# Designing a minibinder against a DUF2294 domain

How can a small protein grip a surface that mixes exposed backbone, small hydrophobic patches and charges of both signs? That is the problem posed by this site on a DUF2294 domain-containing protein from a Deltaproteobacteria bacterium, where a helix runs beside the edge of a β-strand.

Target sequence: MGEFTRTKGEIEAAISEAIVRFEIDYMGRGPKEARSYIVEDIILVRLKGMLTPAEQHLTKTADGVDLIKKMRATIIDSARAEFSRVITNTTGIAVRDILTDISTDTGERIFVFILDRNLGRELTRKMSP

Starting binder, 63 residues: EVRIIYQSPGYAYIRFRDPDDGDPYYVVMADLDDYAGLGLSVQQMAELFRRRYVRALRRARAQ

Computed backbone of the complex, before any changes:
Amino acid sequence: MGEFTRTKGEIEAAISEAIVRFEIDYMGRGPKEARSYIVEDIILVRLKGMLTPAEQHLTKTADGVDLIKKMRATIIDSARAEFSRVITNTTGIAVRDILTDISTDTGERIFVFILDRNLGRELTRKMSP
Amino acid sequence: EVRIIYQSPGYAYIRFRDPDDGDPYYVVMADLDDYAGLGLSVQQMAELFRRRYVRALRRARAQ
């Protein structure tokens, strides 16, 4: 990642790119869309198109939903350090915690990365003369 | 405006900003098979995909 002055939007894009690449490399499949938002000391990542067609069929029953949620939660738990490293490598800031879940109704996953520093405020100060 | 960030046979991930509402950037999987056989470069196919995607976004916002 670049060490030069980057805008908030450029850093958000870099986070989305890094998460997508990680999903492809680690999970074997990327989302259809990723967007990232830096809000103070939080990074929100919204991933769309997370469910395969087979998984979408499974969401028609309560048992299928439970299976998908358990499987995906287990995968995330096994990769928490890797997700933290993706964020730290992109932003230079350590991750204090990760909150995440998948919506089987929408096929979206939300990540909330809680950071050790207020990145949003740091980026605003860099933009000010 | 369209940046290809990952490329595989038949698809690419592209990065772009909607000119009307461009914070943050979108990173999207572009299915390139829709444009196969037209003699287009991957960059050209990505640009066509972006236009279609933005049009769909604008249509959804108008709802």
């Amino acid at each position: 990642m670049g060490e030069f002055t980057r805008t908030k939007g450029e850093i958000e894009a870099a986070i989305s790119e890094a998460i997508v690449r990680f999903e492809i490399d680690y999970m074997g499949r990327g989302p259809k869309e990723a967007r990232s938002y830096i809000v103070e000391d939080i990074i929100l990542v919204r991933l769309k198109g997370m469910l395969t067609p087979a998984e979408q069929h499974l969401t028609k029953t309560a048992d299928g939903v439970d299976l998908i949620k358990k499987m995906r939660a287990t995968i995330i738990d096994s990769a928490r350090a890797e997700f933290s490293r993706v964020i730290t490598n992109t932003t230079g800031i350590a991750v204090r915690d990760i909150l995440t879940d998948i919506s089987t109704d929408t096929g979206e996953r939300i990540f909330v990365f809680i950071l050790d520093r207020n990145l949003g405020r740091e980026l605003t100060r860099k933009m000010s003369p | 405006e369209v940046r290809i960030i990952y490329q595989s046979p038949g698809y690419a991930y592209i990065r772009f900003r909607d000119p009307d509402d461009g914070d943050p950037y979108y990173v999207v999987m572009a299915d390139l098979d829709d444009y196969a056989g037209l003699g287009l470069s991957v960059q050209q196919m990505a640009e066509l995909f972006r236009r279609r995607y933005v049009r769909a976004l604008r249509r959804a916002r108008a709802q």

The target's helix carries Glu12, Ala13, Glu17, Val20 and Ile24, while its strand runs from Lys32 to Tyr37. The binder's third strand pairs with the target's through backbone hydrogen bonds. All structures and binding effects described here are computed, and none has been measured.

Each trial makes substitutions in the parent, the best binder so far. The first parent is the starting design.

## Trial 1. What does Arg15→Tyr + Met29→Phe do?

Binder Arg15 touches target Ala13 and forms a salt bridge with Glu17. Binder Met29 rests against target Lys32, their backbones hydrogen-bonded.

Prediction: The variant is expected to be a much weaker binder, with no reliable placement on the target. Losing the charge pair may matter, as may putting a rigid ring where flexible methionine sits.

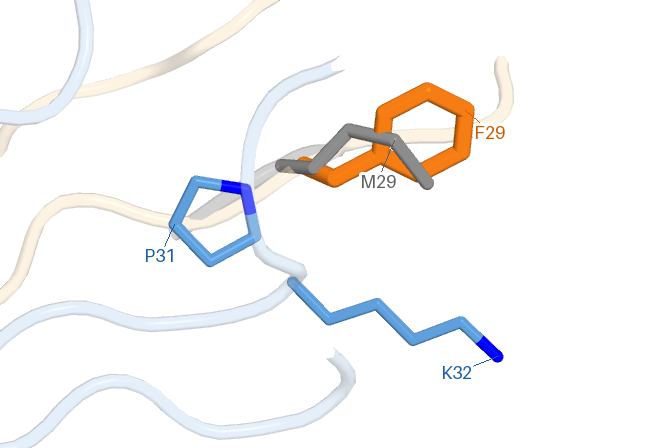
Met29→Phe near target Pro31 and Lys32, with the old side chain gray, the new one orange and target residues blue. These views use one predicted model apiece and draw its polar contacts as dashes; a bond that most other predictions lack is treated as absent in the text.

## Trial 2. How does Ile5→Glu + Val27→Thr fare?

Binder Ile5 lies against target Glu17, and its backbone hydrogen-bonds to Arg21. Binder Val27 touches target Ser16 and pairs with the backbone of Ala34.

Prediction: It underperforms badly in silico, and no trustworthy complex emerges. The new glutamate may repel target Glu17, while threonine puts a hydroxyl where a methyl group made contact.

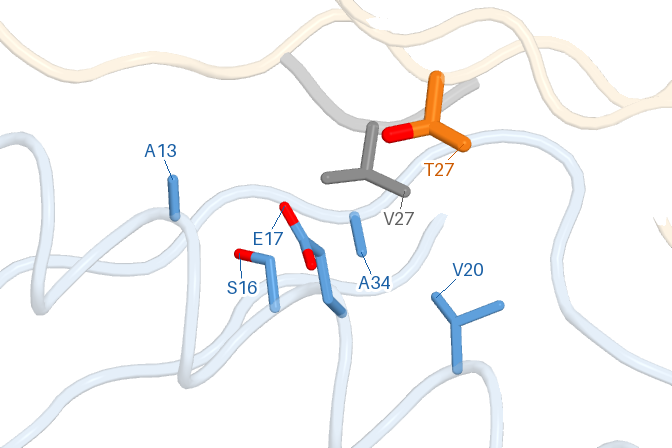
Val27→Thr, overlaid on the parent's pose, near target Ser16, Val20 and Ala34.

## Trial 3. What follows from Arg3→His + Tyr13→Phe?

Binder Arg3 has no lasting target contact. Binder Tyr13 nestles among target Val20, Ile24 and Gly30, hydrogen-bonding to the backbone of Gly30 and Pro31.

Prediction: The pair is expected to hurt greatly, leaving the binding mode uncertain. Phenylalanine lacks the hydroxyl that bonds to the target's loop, a plausible cause, although His3 may contribute.

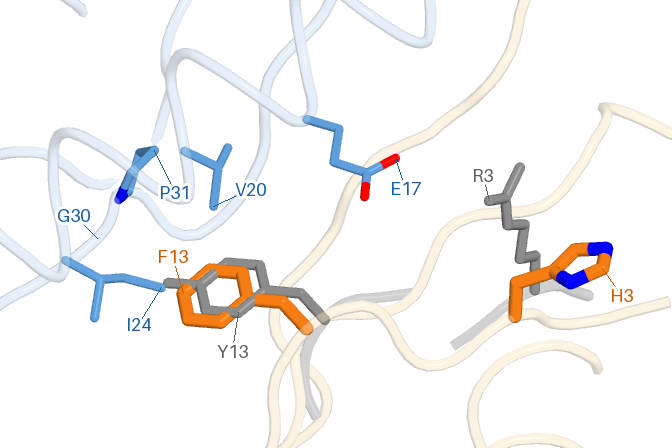
Tyr13→Phe + Arg3→His with target Glu17, Val20, Ile24, Gly30 and Pro31.

## Trial 4. What about Arg15→Trp + Asp23→Glu?

Binder Arg15 meets target Ala13 and Glu17, while binder Asp23 only grazes target Gly9 and Arg35.

Prediction: The modelled interaction gets weaker. Trp15 keeps the Ala13 contact but loses the salt bridge, and Glu23 just brushes Gly9. Binder Pro24 also loses several contacts. Binder Arg3 now pairs with target Glu17, perhaps cushioning the loss.

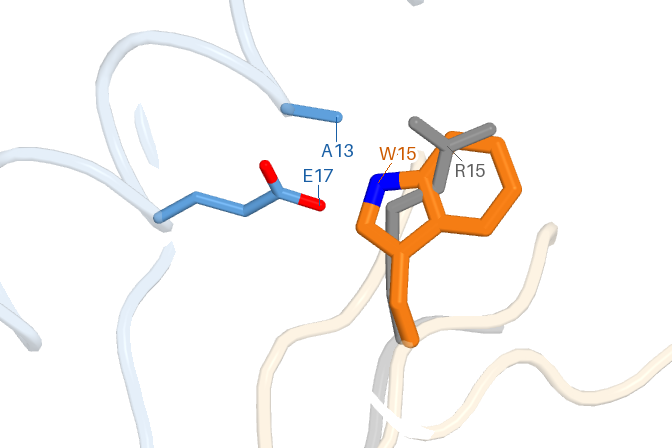
Arg15→Trp beside target Ala13 and Glu17.

## Trial 5. What does Tyr6→Thr + Asp23→Gly + Pro24→Lys do?

Binder Tyr6 leans on target Ile24, and binder Asp23 scarcely reaches the target. Binder Pro24 sits against target Glu12, Arg35, Ser36 and Tyr37.

Prediction: This variant is expected to be a stronger binder and becomes the parent, with all three substitutions. Lys24 forms a salt bridge with target Glu12, hydrogen-bonds to the Ser36 backbone and touches Arg35 and Tyr37. Thr6 grazes target Arg21, and Gly23 has no steady partner. Lysine's new polar bonds are a likely explanation, but its effect is not isolated.

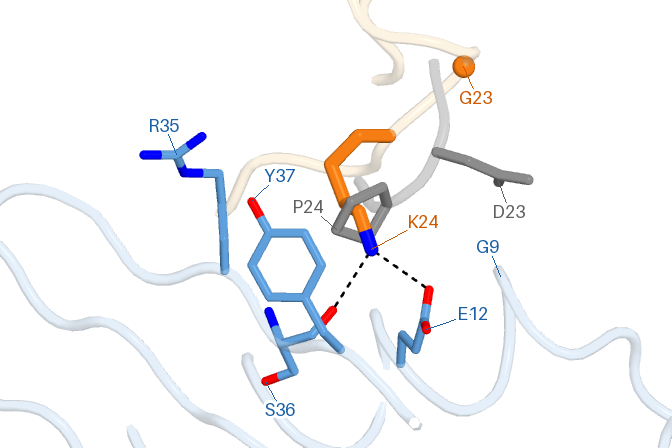
Pro24→Lys + Asp23→Gly near target Glu12, Arg35, Ser36 and Tyr37.

## Trial 6. How does Lys24→Arg + Tyr26→Glu compare?

Binder Lys24 bonds to target Glu12 and Ser36. Binder Tyr26 lies across target Glu33 and Arg35.

Prediction: The combination is expected to hurt. Arg24 keeps the Glu12 salt bridge but loses the Ser36 bond and approaches target Lys8. Glu26 pairs with target Arg35 but sits near Glu33. Each attraction thus comes with a like-charged neighbour, which may offset it.

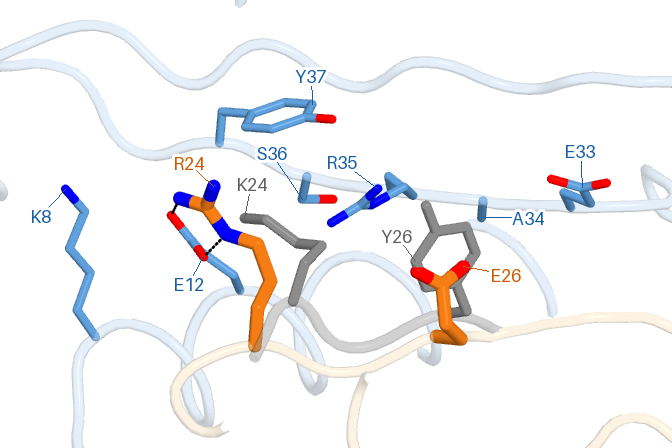
Lys24→Arg + Tyr26→Glu among target Lys8, Glu12, Glu33 and Arg35.

## Trial 7. What happens with Thr6→Ser + Lys24→Glu + Met29→Phe?

Binder Thr6 brushes target Arg21, Lys24 pairs with target Glu12, and Met29 adjoins target Lys32.

Prediction: The set is predicted to be very harmful, and no dependable pose is found. Reversing the charge opposite Glu12 probably turns attraction into repulsion. Phe29, also present in trial 1, is another suspect.

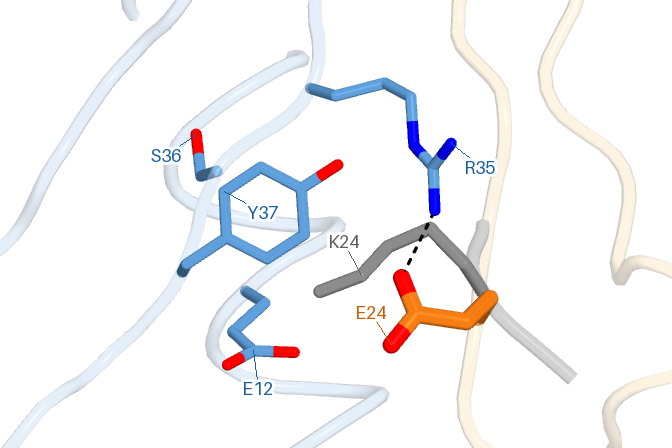
Lys24→Glu near target Glu12, Arg35, Ser36 and Tyr37.

## Trial 8. What is the effect of Tyr26→Leu + Tyr53→Phe?

Binder Tyr26 covers target Glu33 and Arg35, and Tyr53, on the binder's helix, hydrogen-bonds to that same glutamate.

Prediction: The modelled interaction gets far weaker. Leu26 touches only Arg35, and Phe53 hardly reaches Glu33. Binder Lys24 also loses its contacts with the target strand. Removing both hydroxyls probably leaves this charged patch poorly matched.

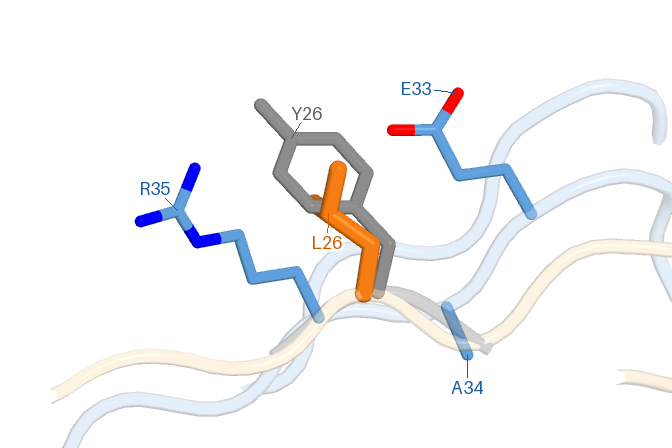
Tyr26→Leu beside target Glu33, Ala34 and Arg35.

## Trial 9. How does Lys24→Val + Asp34→Asn fare?

Binder Lys24 links target Glu12 and Ser36, whereas Asp34, in a binder loop, makes no persistent target contact.

Prediction: The design underperforms severely in silico and has no convincing docked position. Short, uncharged valine cannot reproduce lysine's bonds, making it the likelier cause.

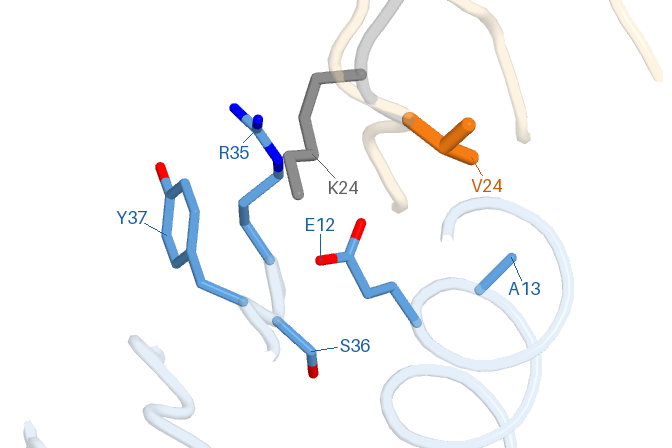
Lys24→Val near target Glu12, Ser36 and Tyr37.

## Trial 10. What does Lys24→Leu + Met29→Gln do?

These binder residues lie at opposite ends of the paired strand, Lys24 by target Glu12 and Met29 by target Lys32.

Prediction: A weaker binder is expected. Gln29 preserves the contacts with Lys32 and adds a hydrogen bond to it, but Leu24 merely skims target Arg35. The salt bridge from binder Asp21 to Arg35 also disappears. One added bond apparently cannot cover these losses.

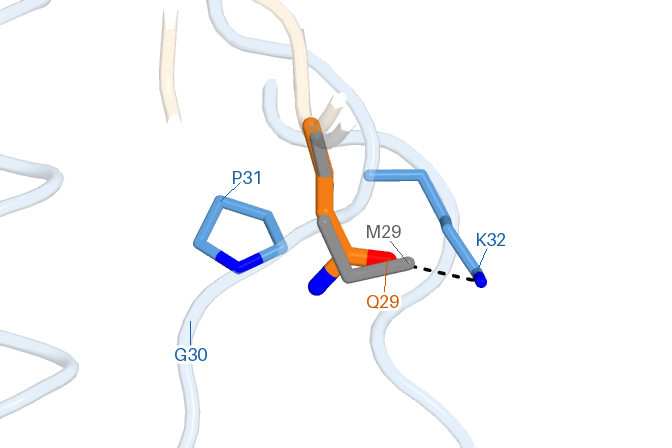
Met29→Gln beside target Gly30, Pro31 and Lys32.

## Trial 11. What about Lys24→Val + Val28→Ala + Ala36→Asp?

Binder Lys24 engages target Glu12, and Val28 touches target Glu33. Binder Ala36 has no regular partner on the target.

Prediction: Together they are expected to hurt substantially, and the complex cannot be modelled reliably. Sharing Val24 with trial 9 strengthens the case against losing lysine, without clearing the other substitutions.

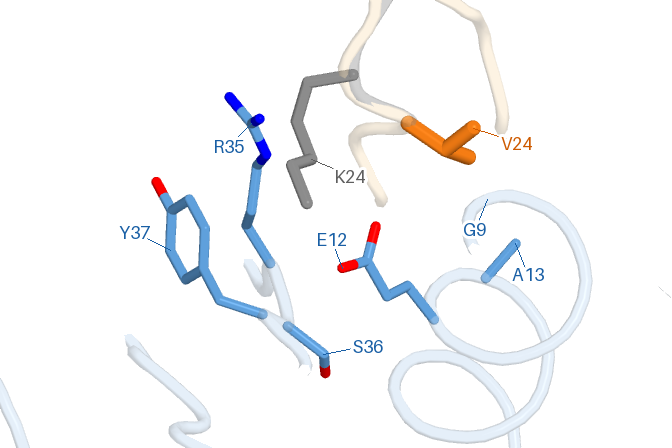
Lys24→Val with target Gly9, Glu12, Arg35 and Tyr37.

## Trial 12. What follows from Arg15→Phe + Tyr25→Leu?

Both binder residues face the target helix: Arg15 at Ala13 and Glu17, Tyr25 at Gly9 and Ala13.

Prediction: The pair is predicted to be strongly harmful, with no settled binding mode. Phenylalanine cannot form the Glu17 salt bridge, which may explain this. Leucine's contribution cannot be separated here.

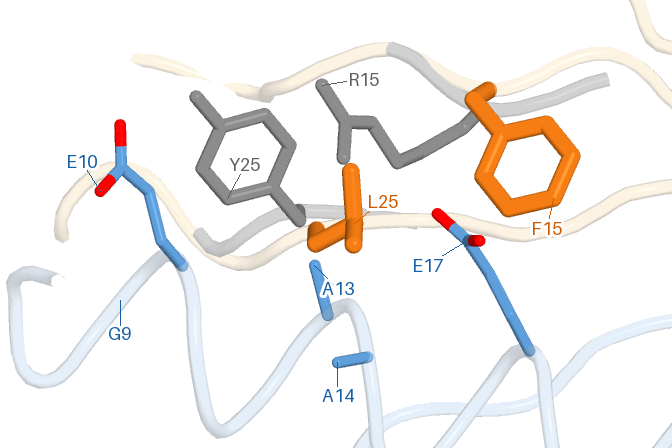
Tyr25→Leu + Arg15→Phe, overlaid on the parent's pose, near target Gly9, Glu10, Ala13 and Glu17.

## Trial 13. How does Arg15→Lys + Tyr26→Asp compare?

Binder Arg15 pairs with target Glu17 and touches Ala13. Binder Tyr26 spans target Glu33 and Arg35.

Prediction: The variant underperforms the parent in silico. Lys15 keeps the salt bridge but loses Ala13. Asp26 pairs with target Arg35, as does binder Asp18, while binder Asp21 lets go and binder Arg61 comes close to that positive charge. As in trial 6, a charge pair seems a poor replacement for the ring.

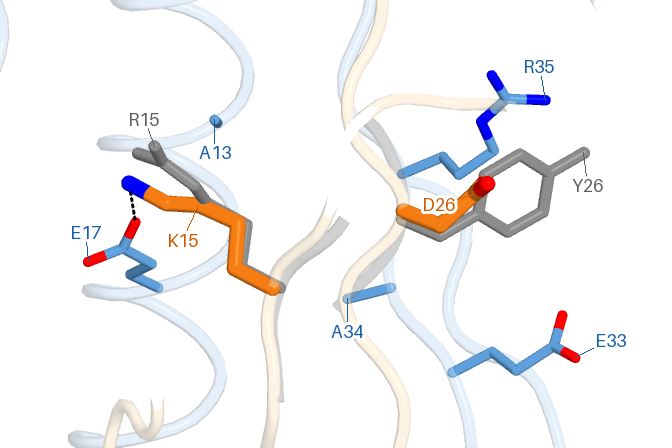
Arg15→Lys + Tyr26→Asp with target Ala13, Glu17, Glu33 and Arg35.

## Trial 14. What happens with Arg15→Lys + Val28→Tyr?

Binder Arg15 contacts target Ala13 and Glu17, and binder Val28 sits against target Glu33.

Prediction: The modelled interaction gets much weaker, and the placement becomes doubtful. Since Lys15 still permits a complex in trial 13, suspicion falls on Tyr28, which may crowd the paired strands.

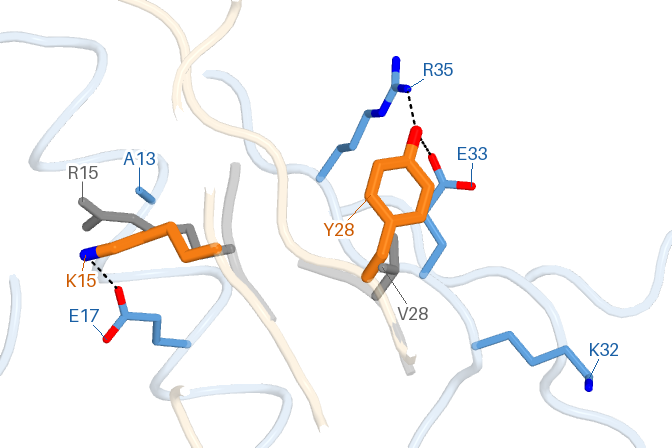
Arg15→Lys + Val28→Tyr near target Glu17, Lys32 and Glu33.

## Trial 15. What does Ile5→Tyr + Arg15→Asn + Tyr53→His do?

Binder Ile5 and Arg15 both contact target Glu17, while binder Tyr53 hydrogen-bonds to target Glu33.

Prediction: A far weaker binder is expected, without a credible pose. Asparagine removes a charge, tyrosine adds bulk nearby, and histidine may be too short to reach Glu33. Any of these could be responsible.

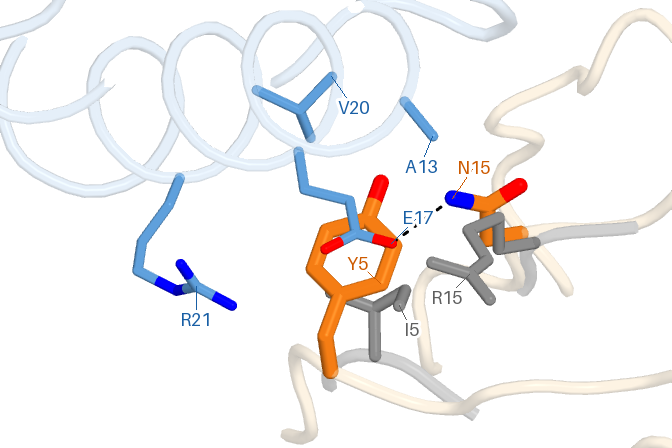
Ile5→Tyr + Arg15→Asn near target Ala13, Glu17, Val20 and Arg21.

## Trial 16. What is the effect of Arg15→His + Val27→Ile?

Binder Arg15 pairs with target Glu17. Binder Val27 fits against target Ser16 and Val20 and shares backbone hydrogen bonding with Ala34.

Prediction: The pair is expected to hurt badly, and no clear complex results. Mostly neutral histidine is probably a poor partner for Glu17, and isoleucine's extra carbon may not fit against the helix.

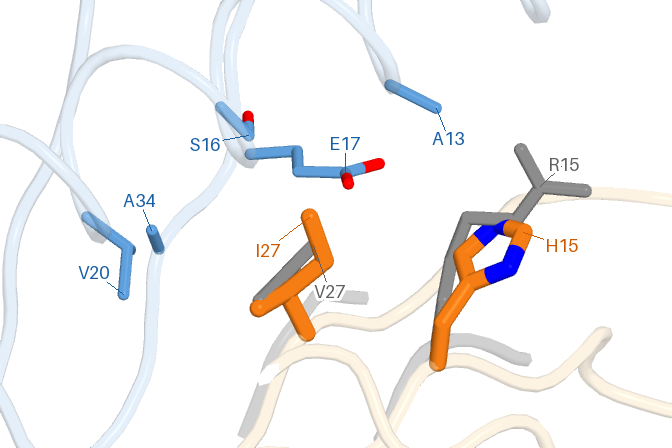
Val27→Ile + Arg15→His with target Ser16, Glu17, Val20 and Ala34.

## Trial 17. How does Asp21→Asn + Val28→Ala fare?

Binder Asp21 reaches from a loop to form a salt bridge with target Arg35, and binder Val28 touches target Glu33.

Prediction: It underperforms by a wide margin in silico. Asn21 has no steady contact, and Ala28 only grazes target Lys32 and Glu33. Beyond the lost contacts, alanine favors strands less than valine does and may loosen the binder's pairing edge.

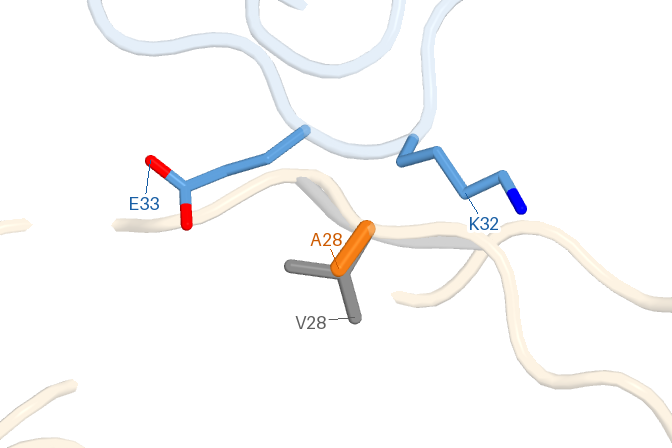
Val28→Ala beside target Lys32 and Glu33.

## Trial 18. What follows from Ile5→Val + Tyr25→Leu?

Binder Ile5 rests on target Glu17, and binder Tyr25 on target Gly9 and Ala13.

Prediction: This variant outperforms the parent in silico and replaces it, carrying both substitutions forward. Val5 keeps the Glu17 contact and makes a backbone hydrogen bond to target Arg21. Leu25 touches target Glu10 and Ala13. Binder Ser8 gains contact with target Ile24, and binder Val27 with Glu17.

The smaller side chains may seat the binder better against the helix, even though its Asp21 salt bridge and its Tyr13 bond to target Pro31 are lost. In hindsight, trial 12 points more toward Phe15 than Leu25.

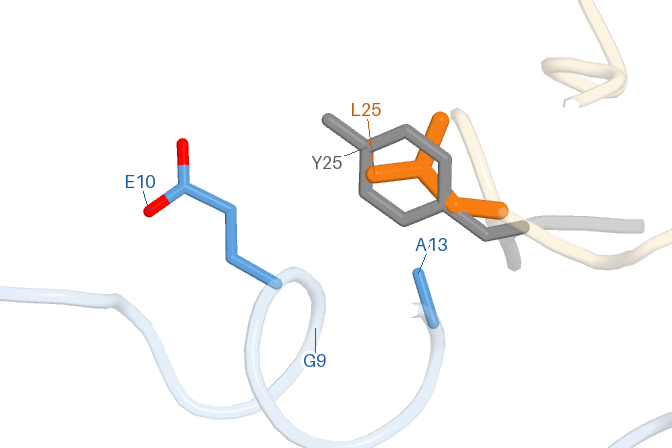
Tyr25→Leu beside target Gly9, Glu10 and Ala13.

## Trial 19. What does Lys24→Asp + Tyr26→His + Val28→Ala do?

Binder Lys24 contacts target Glu12, Ser36 and Tyr37. In this parent, Tyr26 touches and hydrogen-bonds to target Arg35, and Val28 only skims target Lys32 and Glu33.

Prediction: The set is predicted to be highly harmful, leaving the binder's position unresolved. Aspartate probably repels Glu12, and the two smaller side chains may further undermine the strand.

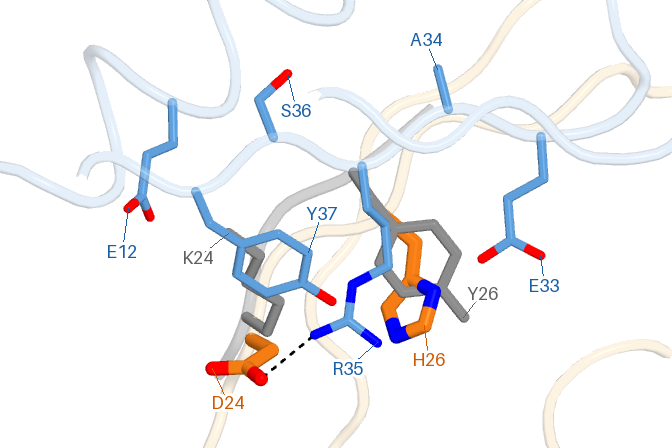
Lys24→Asp + Tyr26→His near target Glu12, Glu33, Arg35 and Ser36.

## What the predictions favor

The best design comes from trial 18 and carries Ile5→Val + Tyr6→Thr + Asp23→Gly + Pro24→Lys + Tyr25→Leu. It is expected to be a much stronger binder than the start, and its interface is modelled with confidence.

Final sequence: EVRIVTQSPGYAYIRFRDPDDGGKLYVVMADLDDYAGLGLSVQQMAELFRRRYVRALRRARAQ

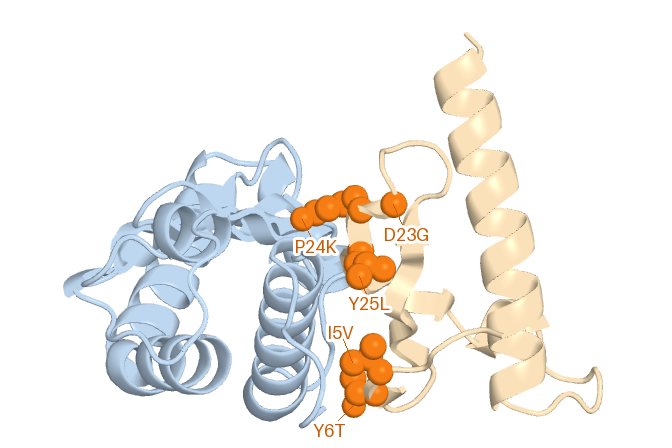
The final complex, with the target pale blue, the binder pale orange and side chains that differ from the start as orange spheres.

Because substitutions always come in groups, preferences at single positions are inferences. The predictions favor a binder strand that pairs with the backbone of target Lys32 and Ala34, through binder Met29 and Val27. Two positive side chains meet the helix's acids: binder Arg15 at target Glu17, and binder Lys24 at target Glu12, where it also reaches the Ser36 backbone.

Compact aliphatic side chains suit the rest of the helix, with binder Val5 by target Glu17, Leu25 by target Ala13, and Val27 by target Ser16 and Val20. Tyrosines suit the places needing a ring and a hydrogen bond: binder Tyr13 by target Val20, Ile24 and Gly30, Tyr26 at target Arg35, and Tyr53 at target Glu33.

On the binder, the predictions argue against removing those hydroxyls, losing the positive charge at 15 or 24, placing acids at 5, 24 or 26, replacing valine at 27 or 28, and putting rings at 28 or 29. An added salt bridge is not enough by itself, especially when a like charge lies next door.